# Swapping side chains on a minibinder for an RCK domain

The surface this binder covered was a largely hydrophobic stretch of β-strands, bordered by helices and by loops carrying charged residues. It belongs to an RCK N-terminal domain-containing protein from an unclassified Halothiobacillus.

Target: MRDVAKQRAFAVLYLSNEINDAVTLRSQLRNHGFAANVLHATSFEEALTQAGKNTLDVVLVDFGSHSGSVLDTMLEDNHRPVFDRLPKLVIADVDDDDQVLPLYELGATAVVMIRD

Starting binder: MISYEPVIAFLEAARQLREAYQAGEPPPEIEREERRLEEKLAEFGMEEYVDEILREFAERRAQ

Computed backbone of the complex, before any changes:
Amino acid sequence: MRDVAKQRAFAVLYLSNEINDAVTLRSQLRNHGFAANVLHATSFEEALTQAGKNTLDVVLVDFGSHSGSVLDTMLEDNHRPVFDRLPKLVIADVDDDDQVLPLYELGATAVVMIRD
Amino acid sequence: MISYEPVIAFLEAARQLREAYQAGEPPPEIEREERRLEEKLAEFGMEEYVDEILREFAERRAQ
């Protein structure tokens, strides 16, 4: 408890086009006792704004069929300094190698499913 | 049903790694922590992708 008070808040940039996704994640984090600052972005431009204002620890990407395009945009030269050092977790709708392997090639640290 | 359990497990692993790096732990201790966290991720039943995730994570660290 005391050590938590000394730590910089763990910051997660949640890039998702659904407004309620961050509310659901925050609720489940709270139920697990995991203290985190969830910064929600519904567009890549908003994600850049949040990354400029905050020290981030993890990026969480959930843009459905567009998640690969989001990762590809993060690899552009002007965006690499912001995102290259951050672990990237991608939420995928299917557990299919043809859809998942390209995400790893684009820099995903892990690919998980949350909907079943 | 929407369950963020795999996400939360990943975030817990990332936080513990950040704490180890911030504490200035030497490379062998960092490697032990990474292996322990890889085992923790395996506990969430991502068997089809666990080895691939852990291998990619380890290869990324080696660079």

Every structure and outcome here was computed, and no binding was measured.

The 63-residue binder laid its N-terminal loop and first helix across the site, with its third helix alongside. At each step, a script made a pair of swaps in the best design so far, called the template, and the result was compared with that template.

## Tyr4Phe and Glu56Phe

Tyr4Phe with Glu56Phe was expected to help, and this design became the template. In the binder's opening loop, Phe4 kept the tyrosine's contacts with target Thr24, Leu25, Gln28 and Ile114, adding Tyr14 and a backbone hydrogen bond to Gln28. On the third helix, Glu56 had only grazed target Ala108, whereas Phe56 lay against Arg85, Leu86, Pro87 and Thr109. Both rings plausibly buried more nonpolar surface, though their contributions could not be separated.

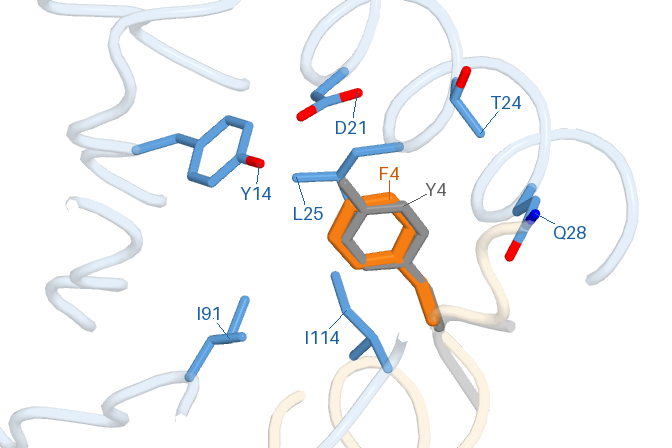
Tyr4Phe near target Tyr14, Leu25, Gln28 and Ile114, with the old side chain gray, the new one orange and target residues blue. Throughout, dashed lines are the polar contacts of just the one model drawn; a bond that most other predictions lack is treated as absent in the text.

## Met1Ser and Phe4Trp

Met1Ser and Phe4Trp were expected to hurt. Ser1 made a backbone hydrogen bond to target Asp116, which methionine had merely brushed. The bulkier Trp4 reached target Ile91 but lost Tyr14, and the backbone bonds from binder residues 2 and 4 to Gln28 disappeared. The larger ring may have shifted the loop.

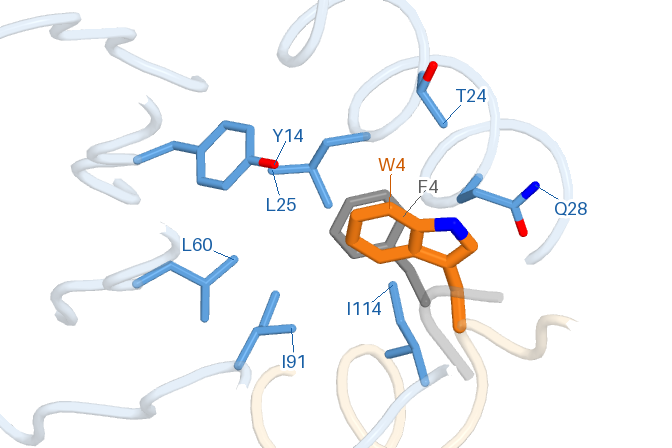
Phe4Trp among target Tyr14, Leu25, Gln28, Ile91 and Ile114.

## Pro6His and Phe56Trp

Pro6His plus Phe56Trp was expected to hurt badly. The binder could no longer be placed reliably, so its new contacts were unknown. Pro6, early in the first helix, had rested on target Val112, and Phe56 on the loop around Pro87. Either site may have lacked room for a larger ring.

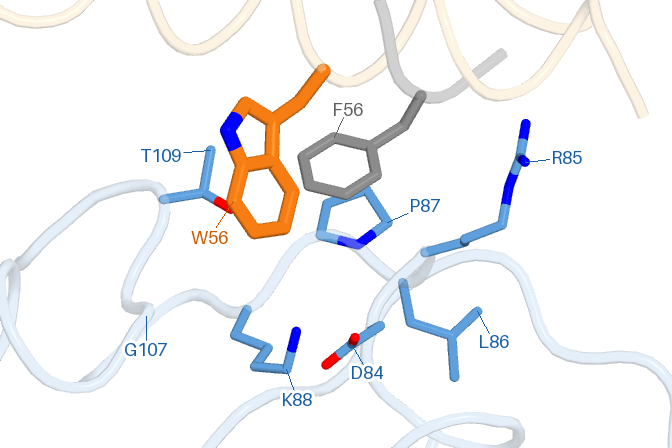
Phe56Trp beside target Arg85, Leu86, Pro87 and Thr109.

## Ala13Val and Arg15Ser

Little change was expected from Ala13Val and Arg15Ser, and the template stayed. Neither residue at position 13 of the first helix made lasting contact with the target. Ser15 still touched target Phe10 and Phe34, suggesting that arginine's length and charge were dispensable there.

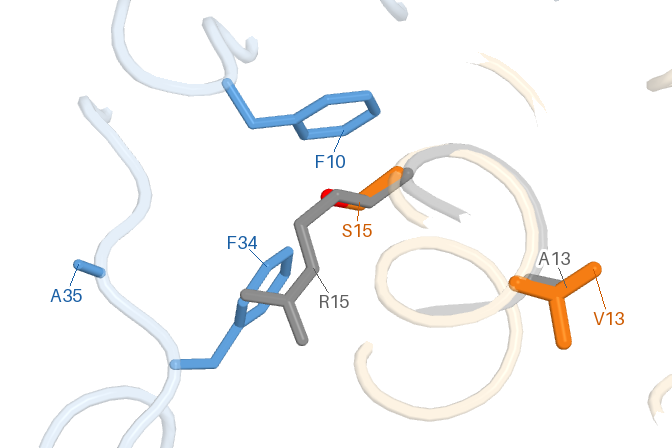
Arg15Ser and Ala13Val near target Phe10, Phe34 and Ala35.

## Glu12Lys and Arg15Pro

Glu12Lys with Arg15Pro was expected to do serious harm. No dependable binding arrangement emerged. Both original residues had leaned on target Phe34. Proline cannot donate the backbone hydrogen bond a helix needs, making it a likely suspect, but the charge reversal at position 12 could also have mattered.

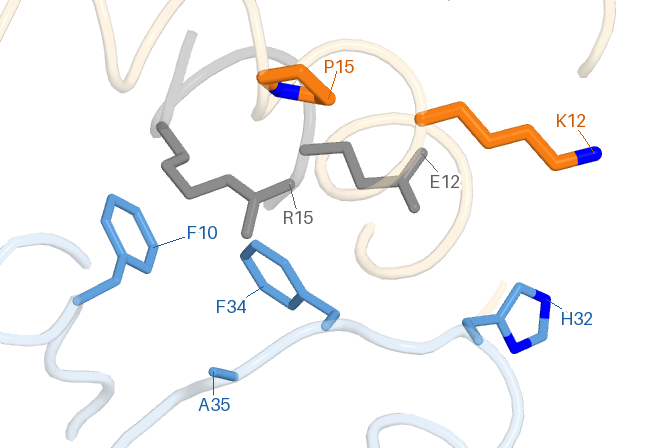
Arg15Pro and Glu12Lys, laid onto the earlier design's pose, near target Phe10, His32 and Phe34.

## Leu11Val and Arg60Tyr

The swaps Leu11Val and Arg60Tyr were expected to hurt. Midway along the first helix, the shorter valine retained target Phe10, Val12 and Phe34 but no longer reached Val58. Near the binder's C-terminus, Tyr60 offered a hydrogen bond to target Asp57 in place of arginine's salt bridge and bonds to the backbone. The binder's own Phe10 also lost contacts.

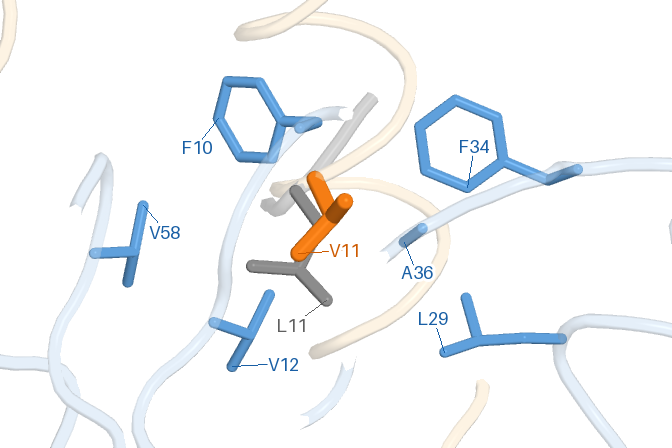
Leu11Val among target Phe10, Val12, Phe34 and Val58.

## Phe4Ala and Met46Leu

A large setback was expected from Phe4Ala and Met46Leu. Of the ring's target partners, Ala4 kept only Gln28, and hydrogen bonds from binder Ile2 and Glu5 vanished. Leu46, on the third helix, touched target Val112 just as methionine had. The emptied pocket at position 4 seemed the likelier cause.

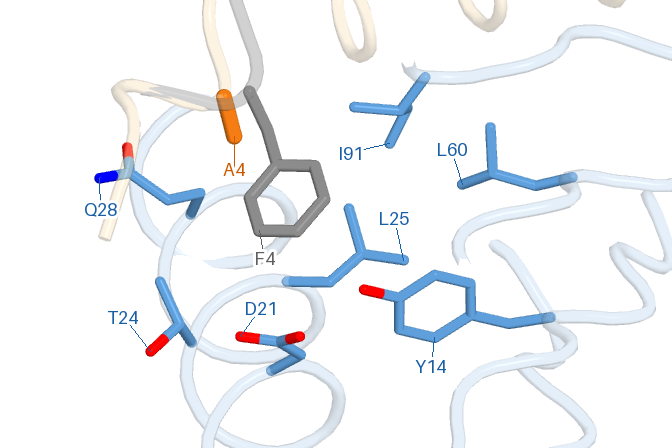
Phe4Ala near target Tyr14, Thr24, Leu25 and Gln28.

## Glu12Pro and Tyr49Leu

Glu12Pro and Tyr49Leu were expected to hurt severely. Tyr49, on the third helix, had hydrogen-bonded to target Tyr104 and nestled against it and Ala110. Leucine had no consistent partner. Pro12 still met target Phe34, but the binder shifted and its Leu11 left target Val58. A strained helix and a lost anchor were both plausible explanations.

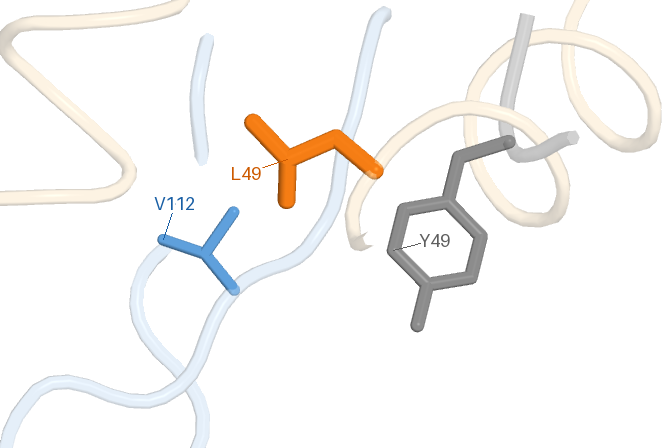
Tyr49Leu near target Val112, with the old binder laid onto the new pose.

## Pro6Glu and Phe10Gln

Pro6Glu paired with Phe10Gln was also expected to hurt greatly. The binder's position became too uncertain to read contacts from. Its Pro6 had covered target Val112, and its Phe10 had spanned Val58, Pro87, Leu89, Thr109 and Ala110. Polar replacements probably suited this greasy surface poorly.

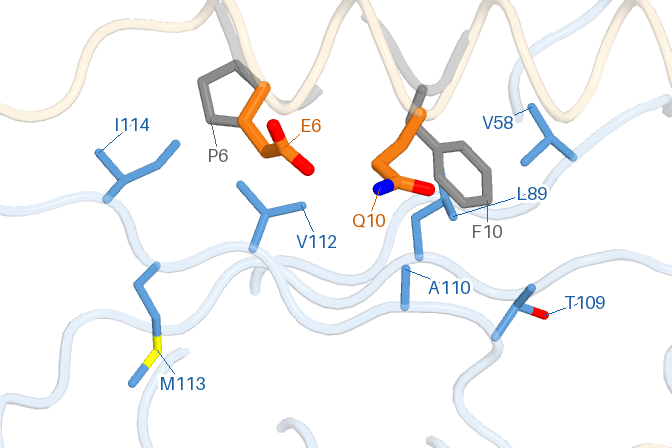
Phe10Gln and Pro6Glu near target Val58, Leu89, Ala110 and Val112.

## Glu5His and Tyr49Met

Together, Glu5His and Tyr49Met were expected to hurt. At the start of the first helix, His5 gave up glutamate's hydrogen bond to target His32 and only skimmed it and Gln28. Met49 held on to target Ala110 but lost Tyr104, having neither the ring nor the hydroxyl that had engaged it.

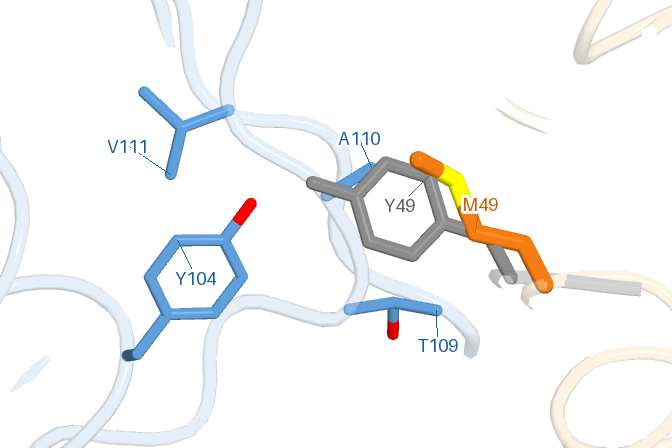
Tyr49Met beside target Tyr104, Thr109, Ala110 and Val111.

## Arg15Ile and Phe56Tyr

Arg15Ile with Phe56Tyr was expected to hurt considerably. Ile15 kept target Phe10 and Phe34, while Tyr56 kept Arg85, Leu86 and Pro87 but lost Thr109. Along the first helix, binder Ile8, Phe10 and Leu11 each lost a partner, although Ile8 picked up target Phe34. These modest changes did not clearly explain so large a drop.

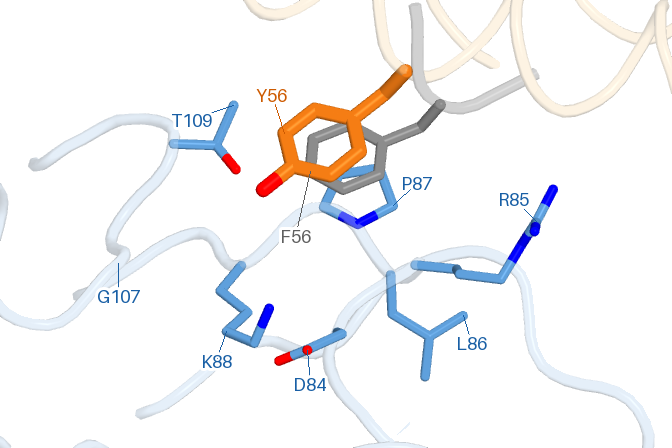
Phe56Tyr beside target Arg85, Leu86, Pro87 and Thr109.

## Phe4Trp and Val7Ile

Phe4Trp combined with Val7Ile was expected to hurt. Trp4 lost target Tyr14 and Ile114. On the first helix, Ile7 kept target Leu89 but traded Leu60 for Ile91 and Ile114. The binder's hydrogen bonds to Gln28 and His32 went too, perhaps because the enlarged neighbors crowded each other.

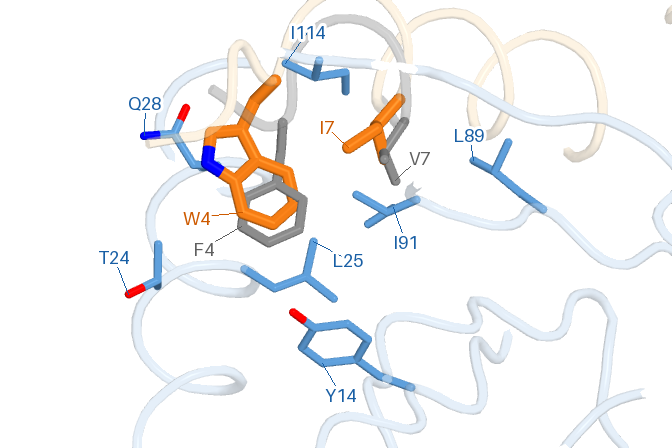
Phe4Trp and Val7Ile among target Tyr14, Gln28, Leu89, Ile91 and Ile114.

## Ile2Glu and Gln22Asn

Heavy damage was expected from Ile2Glu and Gln22Asn. Glu2 still touched target Ile114, but lost the backbone bond to Gln28 and brought its negative charge close to Asp21 and Asp62. Asn22, late in the first helix, gave up only a faint contact with target Gln7. Repulsion at position 2 was the more natural explanation.

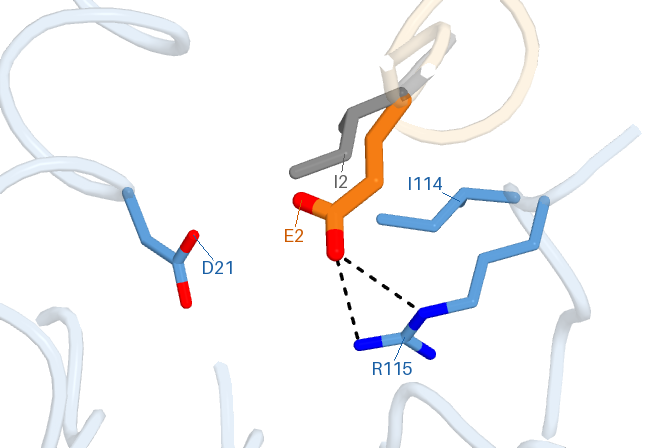
Ile2Glu near target Asp21, Ile114 and Arg115.

## Phe10Tyr and Ile53Leu

Phe10Tyr and Ile53Leu were expected to help, and the result became the new template. Tyr10 stayed on target Leu89 and Ala110, let go of Val58 and Pro87, and hydrogen-bonded to Thr109. On the third helix, Leu53 took up Pro87, whereas Ile53 had had no stable contact in the outgoing template. Binder Tyr49 also gained a hydrogen bond to the backbone of target Val111, and Glu52 met Thr109. The swaps may have complemented each other, one adding a polar bond and the other covering the vacated proline.

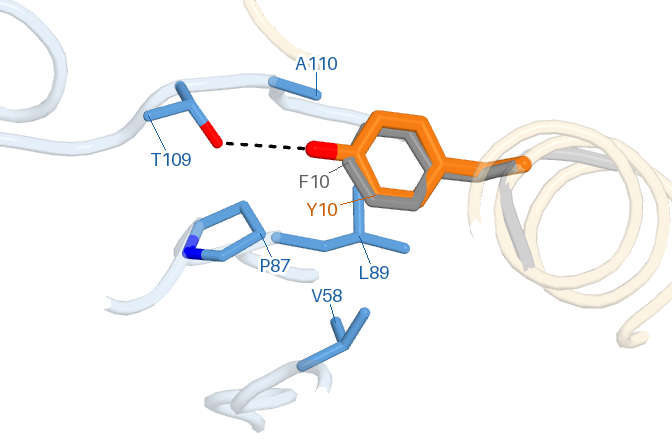
Phe10Tyr among target Val58, Pro87, Leu89, Thr109 and Ala110.

## Phe4Trp and Gln16Asp

Phe4Trp with Gln16Asp was expected to make little difference, leaving the template in place. Position 16 on the first helix stayed clear of the target. Trp4 again exchanged target Tyr14 for Ile91, and the backbone bonds to Gln28 were lost, while binder Met1 gained one to Asp116. Tryptophan could apparently be accommodated here, though without a predicted gain.

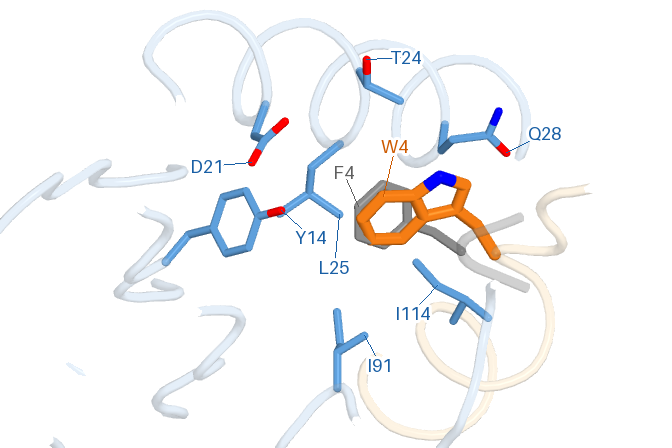
Phe4Trp among target Tyr14, Leu25, Gln28, Ile91 and Ile114.

## Glu19Asn and Gln22Glu

Glu19Asn and Gln22Glu were expected to be roughly neutral and were not kept. Both original residues, late in the first helix, had grazed target Gln7. Asn19 lost that contact, Glu22 formed a salt bridge with target Arg8, and binder Arg18 gained a hydrogen bond to the backbone of target Ala9. Such bonds at the rim may add little because water competes for them.

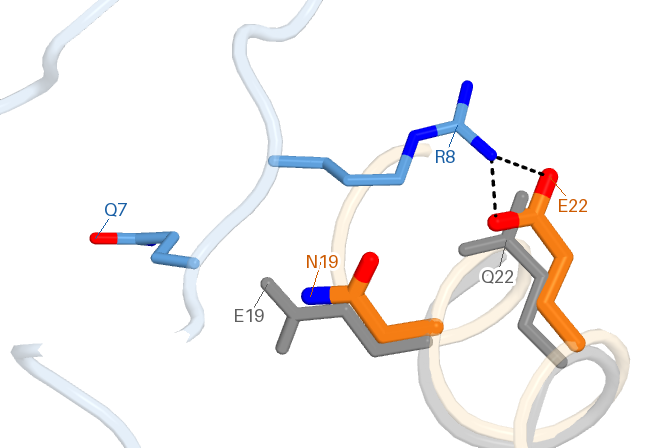
Gln22Glu and Glu19Asn beside target Gln7 and Arg8.

## Ala14Lys and Tyr49Phe

Ala14Lys and Tyr49Phe were expected to hurt sharply. Ala14, on the first helix, had sat against target Phe10, which the long lysine hardly touched. Without its hydroxyl, Phe49 lost the bonds to target Tyr104 and Val111 and found no lasting contact. The binder shifted, breaking the hydrogen bonds of its Ser3 and Tyr10. Either swap could have displaced it.

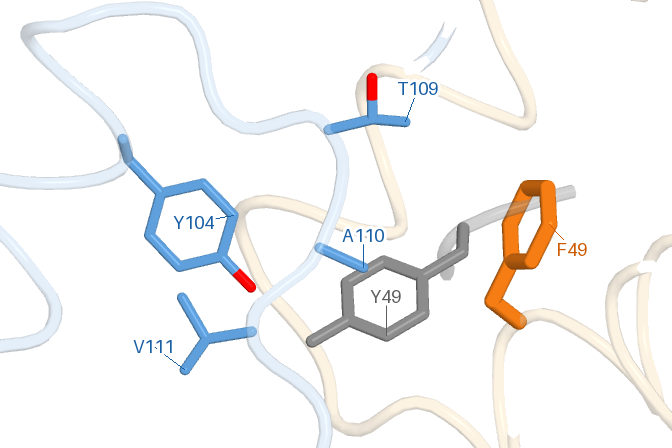
Tyr49Phe near target Tyr104, Thr109, Ala110 and Val111.

## Ser3Thr and Glu5Ala

No real change was expected from Ser3Thr and Glu5Ala, so the template stood. Thr3 preserved the loop's backbone hydrogen bond to target Ile114. Ala5 lost the bond to target His32 and just brushed Gln28, while binder Gln63 picked up target Arg85. The His32 bond thus looked dispensable, pointing to Tyr49Met as the likelier problem when it was paired with Glu5His.

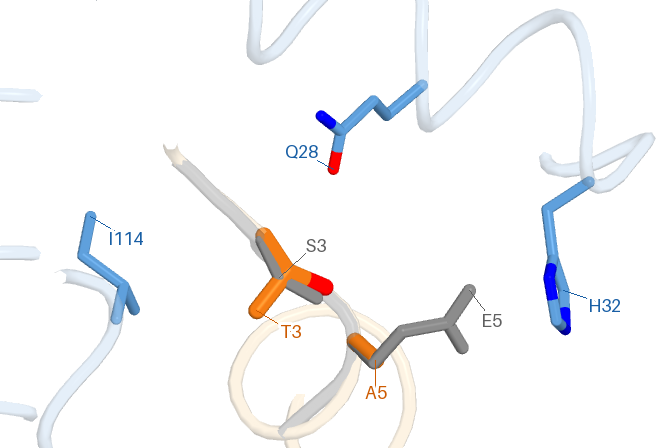
Ser3Thr and Glu5Ala near target Gln28, His32 and Ile114.

## What this target wants

The best design carried Tyr4Phe, Glu56Phe, Phe10Tyr and Ile53Leu. It was predicted to bind far better than the starting binder, with a confidently modelled interface.

Final binder: MISFEPVIAYLEAARQLREAYQAGEPPPEIEREERRLEEKLAEFGMEEYVDELLRFFAERRAQ

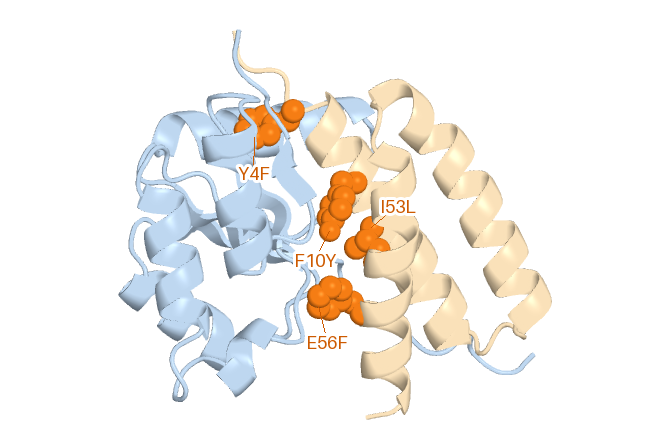
The final complex, with the target pale blue, the binder pale orange and side chains that differ from the start as orange spheres.

Since swaps came in pairs, preferences at single positions remain inferences. The predictions favored a hydrophobic core of binder Phe4 beside target Tyr14 and Leu25, Pro6 on Val112, Val7 on Leu60 and Leu89, and Leu11 reaching Val58. Binder Leu53 and Phe56 extended that cover over target Pro87.

They also favored tyrosines that combined packing with hydrogen bonds: binder Tyr10 to target Thr109, and Tyr49 to target Tyr104 and the Val111 backbone. Every design that replaced Tyr49 fared worse. At the edge, binder Arg18 and Arg60 paired with target Asp57, though Arg18 was never varied. Binder positions 3, 5, 13, 16, 19 and 22 each tolerated some change, as did position 15 with serine.

The predictions argued against proline in the middle of the first helix, an acid at position 2, glutamine at 10, lysine at 14, and smaller side chains at 4 or 11. Enlarging the favored rings brought no predicted benefit either: tryptophan at 4 was neutral at best, and designs with tyrosine or tryptophan at 56 fared far worse.